# Fitting a nanobody to a bacterial ester cyclase

How does a binder cover a greasy surface that has charges scattered around it? This site on a bacterial ester cyclase presents leucine, tyrosine, methionine and tryptophan near acidic and basic side chains. Burying the first group generally pays, while burying the second costs energy unless a partner replaces the lost water.

Target sequence: MTLKTIATRWIEEIWRPGDLATFFELHAAQFADRSPSDRPADREAYRQSILDLYAAFPDFFTVIDDLVCDEAAGKAAIRWTATGTHQGAFMGIEPTGRVITFHGIEIIRVVEDRIVERWGEWDGLVIYAQLTSSDALR

Starting nanobody: EVQLVESGGRLVRTGGSLRLSCAASGSTFSVFLYGWFRQAPGKEREVVALIDRRSGRTWHADFVKGRFTISRDNAKNTVYLQMNSLKPEDTAVYYCAAILEFGTKSYWGQGTQVTVSS

Predicted starting complex, target first:
Amino acid sequence: MTLKTIATRWIEEIWRPGDLATFFELHAAQFADRSPSDRPADREAYRQSILDLYAAFPDFFTVIDDLVCDEAAGKAAIRWTATGTHQGAFMGIEPTGRVITFHGIEIIRVVEDRIVERWGEWDGLVIYAQLTSSDALR
Amino acid sequence: EVQLVESGGRLVRTGGSLRLSCAASGSTFSVFLYGWFRQAPGKEREVVALIDRRSGRTWHADFVKGRFTISRDNAKNTVYLQMNSLKPEDTAVYYCAAILEFGTKSYWGQGTQVTVSS
Repeated sequence: MTLKTIATRWIEEIWRPGDLATFFELHAAQFADRSPSDRPADREAYRQSILDLYAAFPDFFTVIDDLVCDEAAGKAAIRWTATGTHQGAFMGIEPTGRVITFHGIEIIRVVEDRIVERWGEWDGLVIYAQLTSSDALR
Repeated sequence: EVQLVESGGRLVRTGGSLRLSCAASGSTFSVFLYGWFRQAPGKEREVVALIDRRSGRTWHADFVKGRFTISRDNAKNTVYLQMNSLKPEDTAVYYCAAILEFGTKSYWGQGTQVTVSS
């Protein structure tokens, strides 16, 4: 598979409604999440964080806005936009039913057709503000 | 776990200024956002301002924009709310909050009373 194909499968199969059926196929056993976070960096902790996100936003849906590949480094950078409906507790906020929209960037490193490292950044301030801004709005 | 202690709430006159402080301790490296919230009698708690712990980006509710400013002193692990041009409708208990990136938990202080008199 190409870097472009793996990056596309990652977004479409992991970060869209469905299941995580291909999670273990796409992520190497030694996968490490390199993002700034207090959770463990291992593959299972990452998988659990995704499950937690879907518990809060069952319809979480991500589209690729841009994809840049460095074949020599085995890296892909993905600029994305996501939407979701707030249906479960998230960041200390009980379900609001509001639709959120935000964007972010992921960098993944691929070895032997499996993702071994990920760095991701997304704007939690924008999400939280959308869920809590002007409690007077219905 | 994160512990938050607010201070600085008091009686001020309309048009006056006040700075609230929130001292954070414990597992503060896990905090994603700090925020100031307020609750007036008979009303629901509402967000006033937010600050991203890592980037320092801020957000302010429209009803305080231009009057209130959230800030943070990284060395002191303290979050501030500078409140200017105070109005009687700003009268409320002000709460500091620490919001984590994932999961359902947030941590709250005990609140500090701000009263704006005419």

All structures and binding outcomes here are computed, and none has been measured. Residues are numbered sequentially along each chain, not by an antibody scheme. Every mutation is in the nanobody, and each mutant is built on and compared with the reference, the best design so far.

## Leu50Tyr, Arg57Gly and Glu101Thr

In CDR2, Leu50 rests on target Leu125, Tyr128 and Ala129, and Arg57 forms a salt bridge with target Asp123. Glu101 in CDR3 makes only glancing contact. How do these mutations affect complex formation?

It is predicted to be disfavoured, and no reliable pose emerges. Crowding by tyrosine or losing the salt bridge could be responsible.

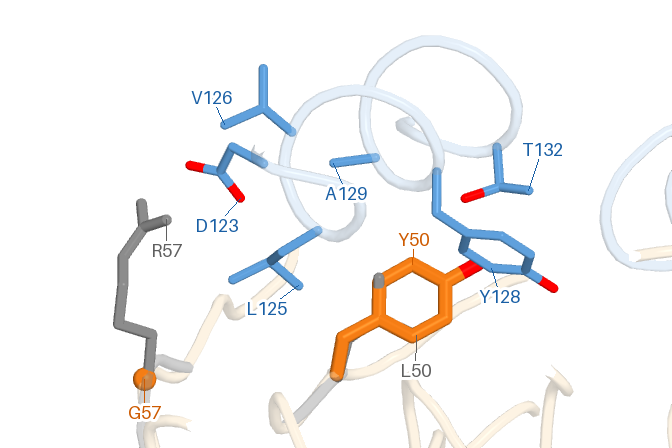
Leu50Tyr and Arg57Gly are overlaid on the reference pose, with old side chains gray, new ones orange, and target residues, including Asp123 and Tyr128, blue. In every panel, a dashed line is a polar contact in that particular model; the discussion ignores those that don't recur across predictions.

## Leu33Phe, Glu101Asp and Ser106Ala

Leu33 in CDR1 lies against target Leu125 and Tyr128, while Glu101 and Ser106 in CDR3 skim the surface. Do these mutations reduce affinity?

Yes, predicted affinity falls, and the nanobody's placement becomes uncertain. Phenylalanine may be too bulky beside the target helix, though its effect is not isolated.

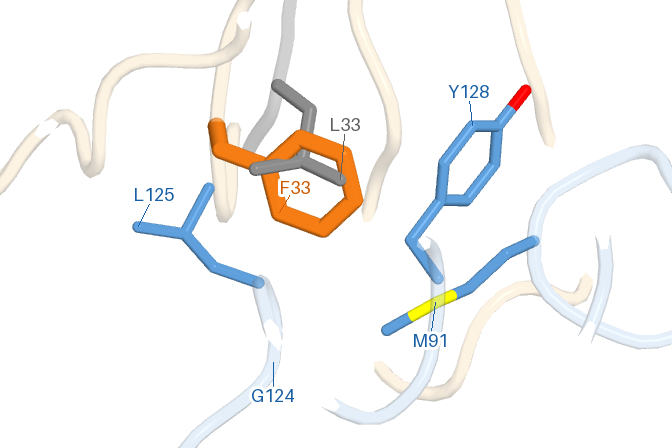
Leu33Phe is shown with target Met91, Leu125 and Tyr128.

## Glu101Asp and Gly103Thr

Glu101 grazes target Trp122, and Gly103 in CDR3 shares a backbone hydrogen bond with target Met91. True or false: this pair strengthens binding?

False; modelled binding weakens, with no dependable pose. Branched threonine might restrict a loop shape that glycine allows.

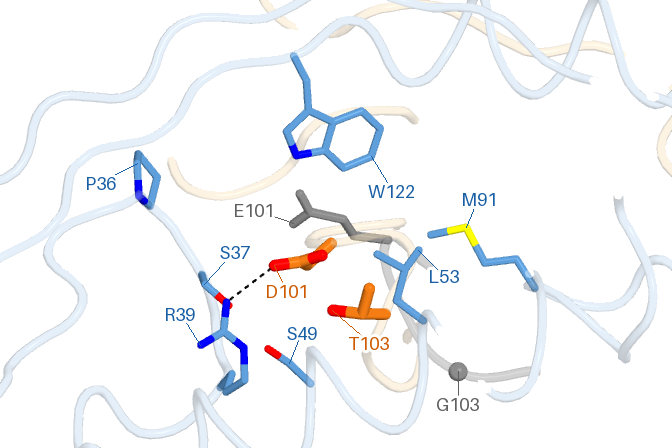
Glu101Asp and Gly103Thr appear with target Ser37, Met91 and Trp122.

## Gly103Ala and Thr104Glu

Gly103 has that same bond to target Met91, and neighbouring Thr104 brushes target Ala89, Met91 and Gly92. Would this be an affinity-maturing change?

Yes, it is predicted to mature affinity, and both mutations enter the reference. Ala103 bonds backbone to backbone with target Gly92, and Glu104 settles against target Ala89. Together they may seat CDR3 more snugly.

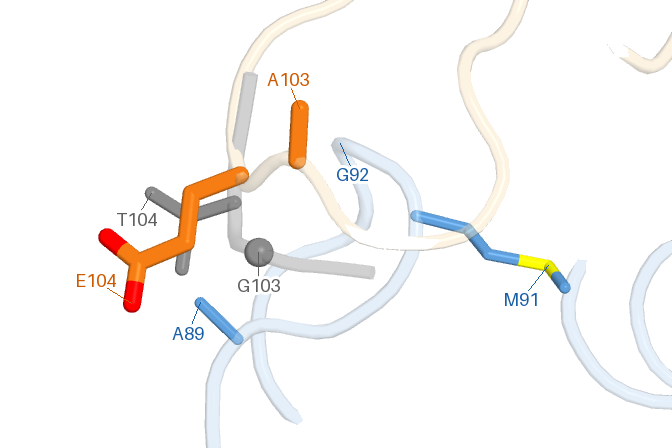
Gly103Ala and Thr104Glu are drawn with target Ala89, Met91 and Gly92.

## Phe32Leu, Leu50Asn and Ser106Ala

Phe32 in CDR1 contacts target Met91 and Gly124, Leu50 meets target Tyr128 and Ala129, and Ser106 now hydrogen-bonds to the target's Met91 backbone. What happens to complex formation?

It is predicted to be strongly disfavoured, leaving no trustworthy pose. The mutations plausibly thin two hydrophobic contacts while removing a hydrogen bond.

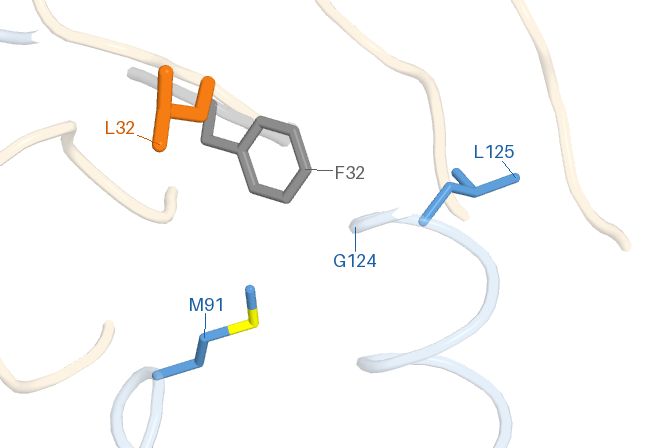
Phe32Leu is overlaid on the reference pose beside target Met91, Gly124 and Leu125.

## Ile51Leu, Trp59Ser and Ile99Trp

In CDR2, Ile51 grazes target Leu125, while Trp59 covers target Leu125, Ala129 and Ser133. Ile99 in CDR3 meets target Met91 and Tyr128. Does this set lower affinity?

Yes, computed affinity drops sharply, and the pose is unresolved. Tryptophan may overfill position 99, while serine would cover less of the helix.

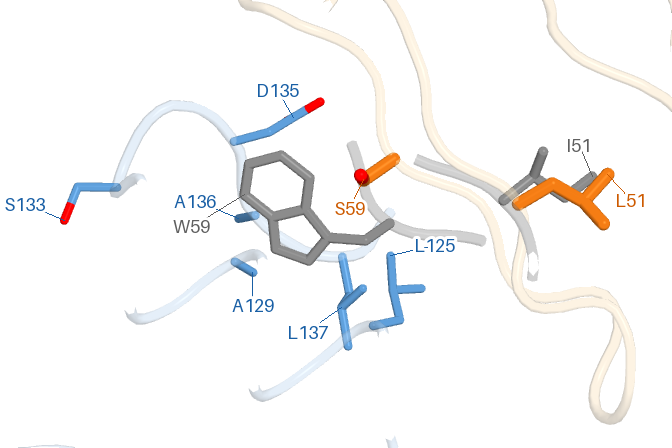
Trp59Ser and Ile51Leu appear with target Leu125, Ala129 and Ser133.

## Trp59Gln, Glu101Phe and Lys105Glu

Trp59 lies along the target helix, Glu101 now touches and hydrogen-bonds to target Trp122, and Lys105 in CDR3 skims target Gly92. Is it true that these mutations strengthen binding?

It is: predicted binding improves, and all three carry forward. Phe101 nestles among target Phe90, Met91, Trp122 and Ile127, Gln59 reaches target Leu137, and Glu105 stays peripheral. Burying the new ring is a plausible gain, although no mutation can take sole credit.

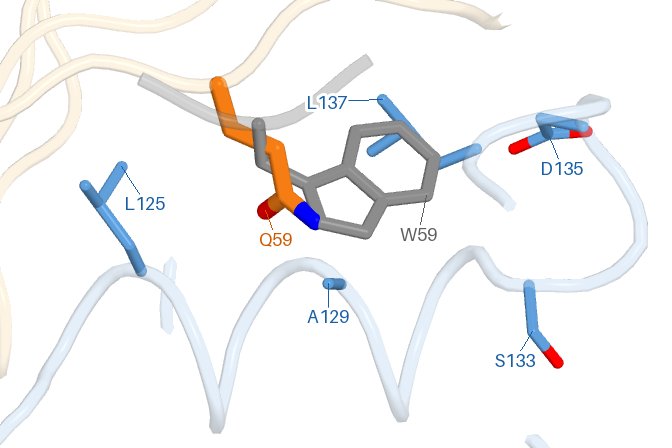
Trp59Gln is shown with target Leu125, Ala129, Ser133 and Leu137.

## Phe101Val and Ser106Ala

Phe101 occupies that hydrophobic cluster, while Ser106 now only brushes target Met91 and Gly92. Would this pair mature affinity?

No, it is expected to erode affinity badly. Val101 keeps target Phe90 and Trp122 and bonds to the Met91 backbone, but loses Ile127. The nanobody's Ala103 and Phe102 lose backbone hydrogen bonds they had to target Met91 and Arg39, respectively. In this arrangement, valine seems to underfill the cluster.

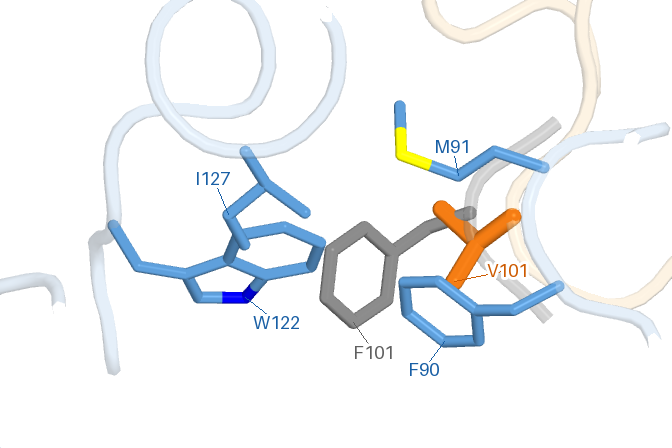
Phe101Val is drawn with target Phe90, Met91, Trp122 and Ile127.

## Gln59Trp, Phe101Val and Ser106Ala

Gln59 touches target Leu137, Phe101 sits in the cluster, and Ser106 lies at the rim. How does complex formation respond?

It is predicted to be heavily disfavoured. Trp59 regains its helix contacts, but Val101 sits as in the previous mutant, and nanobody Asp62 approaches the like-charged target Asp135. Restoring tryptophan apparently cannot offset the other changes here.

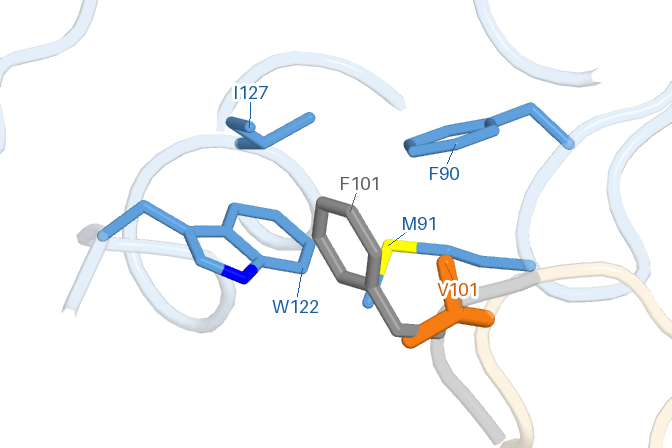
Phe101Val appears among target Phe90, Met91, Trp122 and Ile127.

## Ile51Glu, Phe101Tyr and Ser106Asp

Ile51 and Ser106 hardly reach the target, whereas Phe101 presses into the cluster. Do these mutations cost affinity?

Yes, the predicted loss is large. Tyr101 hydrogen-bonds to target Met91 and Trp122 but gives up Phe90 and Ile127. Asp106 bonds to target Gly92, and Glu51 finds no lasting partner. The new bonds may not repay the lost packing, and a charge at 51 could disturb the nanobody's fold.

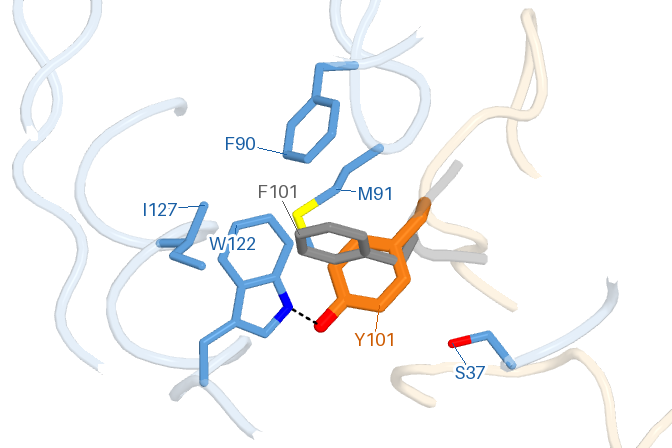
Phe101Tyr is shown with target Phe90, Met91 and Trp122.

## Phe101Asp, Glu104Thr and Glu105Lys

Phe101 engages the cluster, Glu104 rests on target Ala89, and Glu105 grazes target Gly92. True or false: this combination tightens binding?

False; modelled binding is far weaker. The pose shifts, Asp101 forms a salt bridge with target Arg39, and Thr104 and Lys105 make little contact. An ion pair is probably poor compensation for the lost nonpolar burial.

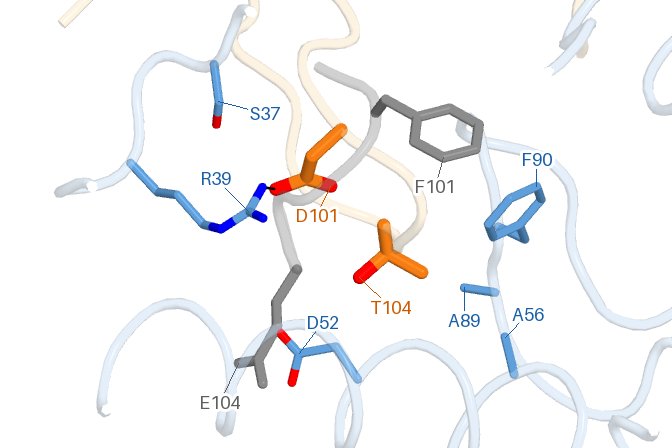
Phe101Asp and Glu104Thr appear near target Arg39 and Ala89, with the reference overlaid on the mutant's pose.

## Ser30Val, Asp52Met and Ile99Phe

Ser30 in CDR1 touches target Asp38, Asp52 in CDR2 skims target Leu125, and Ile99 meets target Met91 and Tyr128. Is this an affinity-maturing set?

No, predicted affinity erodes severely, with no convincing pose. A ring at 99 again accompanies a loss, suggesting limited room, though the other mutations could contribute.

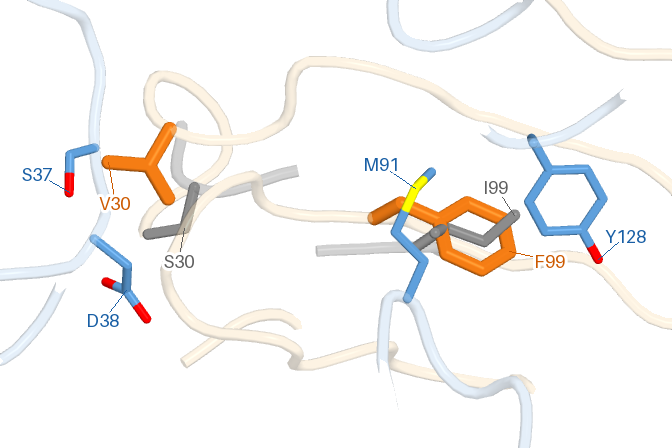
Ile99Phe and Ser30Val are drawn with target Asp38, Met91 and Tyr128.

## Arg57Ser and Phe101Val

Arg57 pairs with target Asp123 and leans on Leu125, while Phe101 fills the cluster. What is the effect on complex formation?

It is predicted to be disfavoured. Ser57 loses the salt bridge and scarcely reaches target Leu125, and Val101 again bonds to target Met91 while missing Ile127. Both lost contacts may matter.

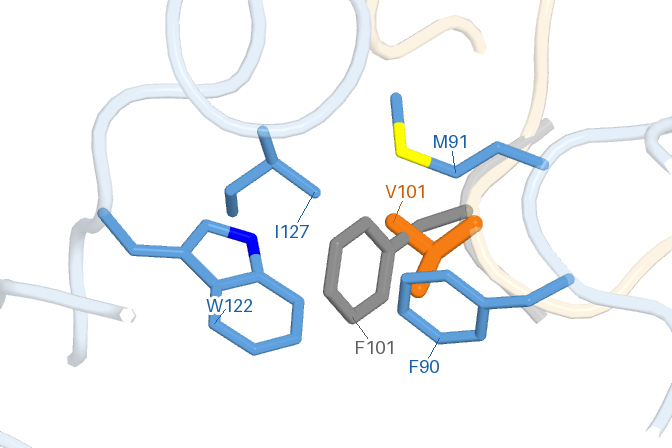
Phe101Val is shown beside target Phe90, Trp122 and Ile127.

## Ser30Glu, Leu33Lys and Leu50Trp

Ser30 adjoins target Asp38, and both leucines lie against target Leu125 and Tyr128. Do these mutations reduce affinity?

Yes, computed affinity falls steeply, and no pose is well defined. Glutamate beside an acid, lysine on a greasy patch and an oversized tryptophan are all plausible liabilities.

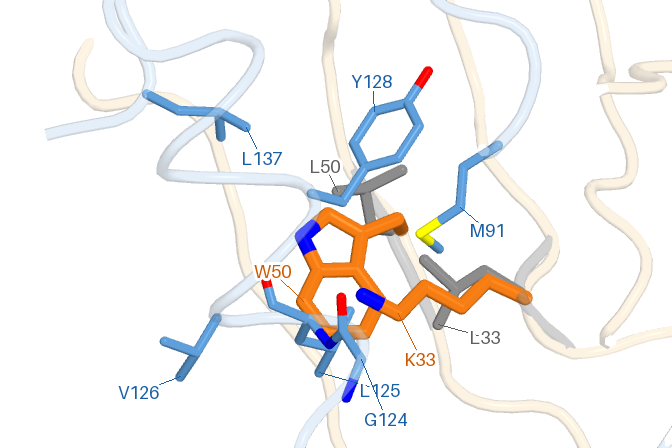
Leu33Lys and Leu50Trp are overlaid on the reference pose near target Leu125 and Tyr128.

## Phe32Asn, Asp52Ile and Arg57Gln

Phe32 contacts target Met91, Trp122 and Gly124, Asp52 grazes target Leu125, and Arg57 pairs with target Asp123. Is it true that this trio strengthens binding?

No, predicted binding is much weaker, and the placement is uncertain. Removing both an aromatic contact and a charge pair probably contributes.

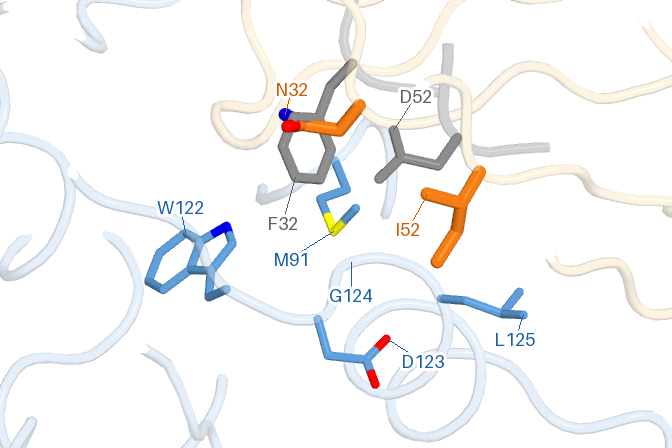
Phe32Asn and Asp52Ile appear with target Met91, Trp122 and Leu125.

## Phe29Ser, Gln59Trp and Phe101Val

Phe29 in CDR1 has no consistent target contact, Gln59 touches target Leu137, and Phe101 occupies the cluster. Would this set mature affinity?

Yes, predicted affinity rises greatly, and this mutant becomes the reference. Trp59 again covers target Leu125, Ala129 and Ser133. Val101 now lies against target Ser37 and Trp122, and nanobody residues 101 to 103 make backbone hydrogen bonds to target Asp38.

This different seating of CDR3 may explain the gain. Yet the same Trp59 and Val101 fare far worse when accompanied by Ser106Ala instead of Phe29Ser. Ser29 also stays clear of the target, so its contacts do not explain the switch.

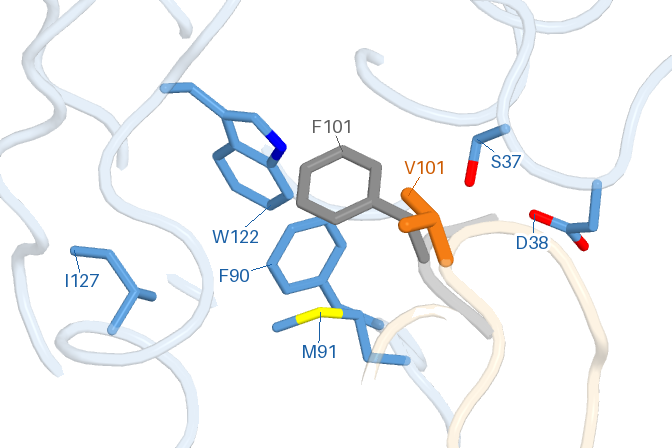
Phe101Val is drawn with target Ser37, Asp38 and Trp122.

## What this target wants

That last mutant is the best overall, predicted to bind far better than the start and with a confidently modelled interface. It carries Phe29Ser, Glu101Val, Gly103Ala, Thr104Glu and Lys105Glu.

Final nanobody: EVQLVESGGRLVRTGGSLRLSCAASGSTSSVFLYGWFRQAPGKEREVVALIDRRSGRTWHADFVKGRFTISRDNAKNTVYLQMNSLKPEDTAVYYCAAILVFAEESYWGQGTQVTVSS

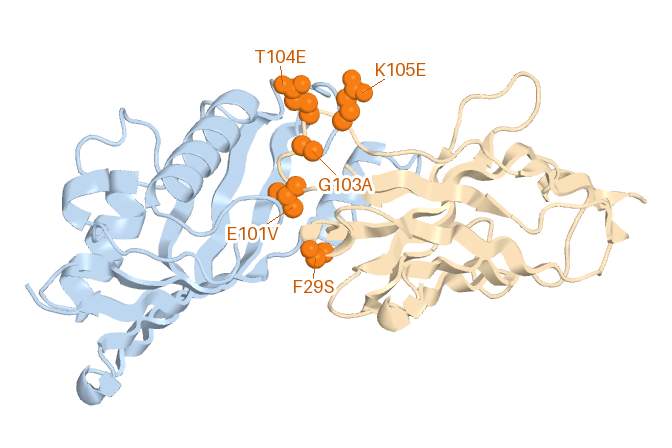
The whole final complex shows the target in pale blue and the nanobody in pale orange, with side chains that differ from the start as orange spheres.

The predictions favour a hydrophobic face against the target helix around Leu125, Tyr128 and Ala129, supplied by nanobody Leu33, Phe37, Val47, Leu50, Trp59 and Ile99. Alongside it, the aromatic Phe32 covers target Met91 and Trp122. Medium aliphatic side chains appear to suit positions 33, 50 and 99. Arg57 seems worth keeping, although in the final model it rests on target Leu125 without its salt bridge.

In CDR3, the predictions favour a nonpolar residue at 101 against target Trp122. Phenylalanine suits the cluster around target Phe90, while valine comes out ahead only in the Ser29 design, where the loop's backbone engages target Asp38 and nanobody Phe102 lies against target Ser37 to Arg39. A small alanine fits at 103.

The predictions discourage large rings at 33, 50 or 99, polar replacements at 32, 33 or 50, and aspartate at 101. Because every mutant combines several mutations, each of these preferences is an inference that may depend on the rest of the design.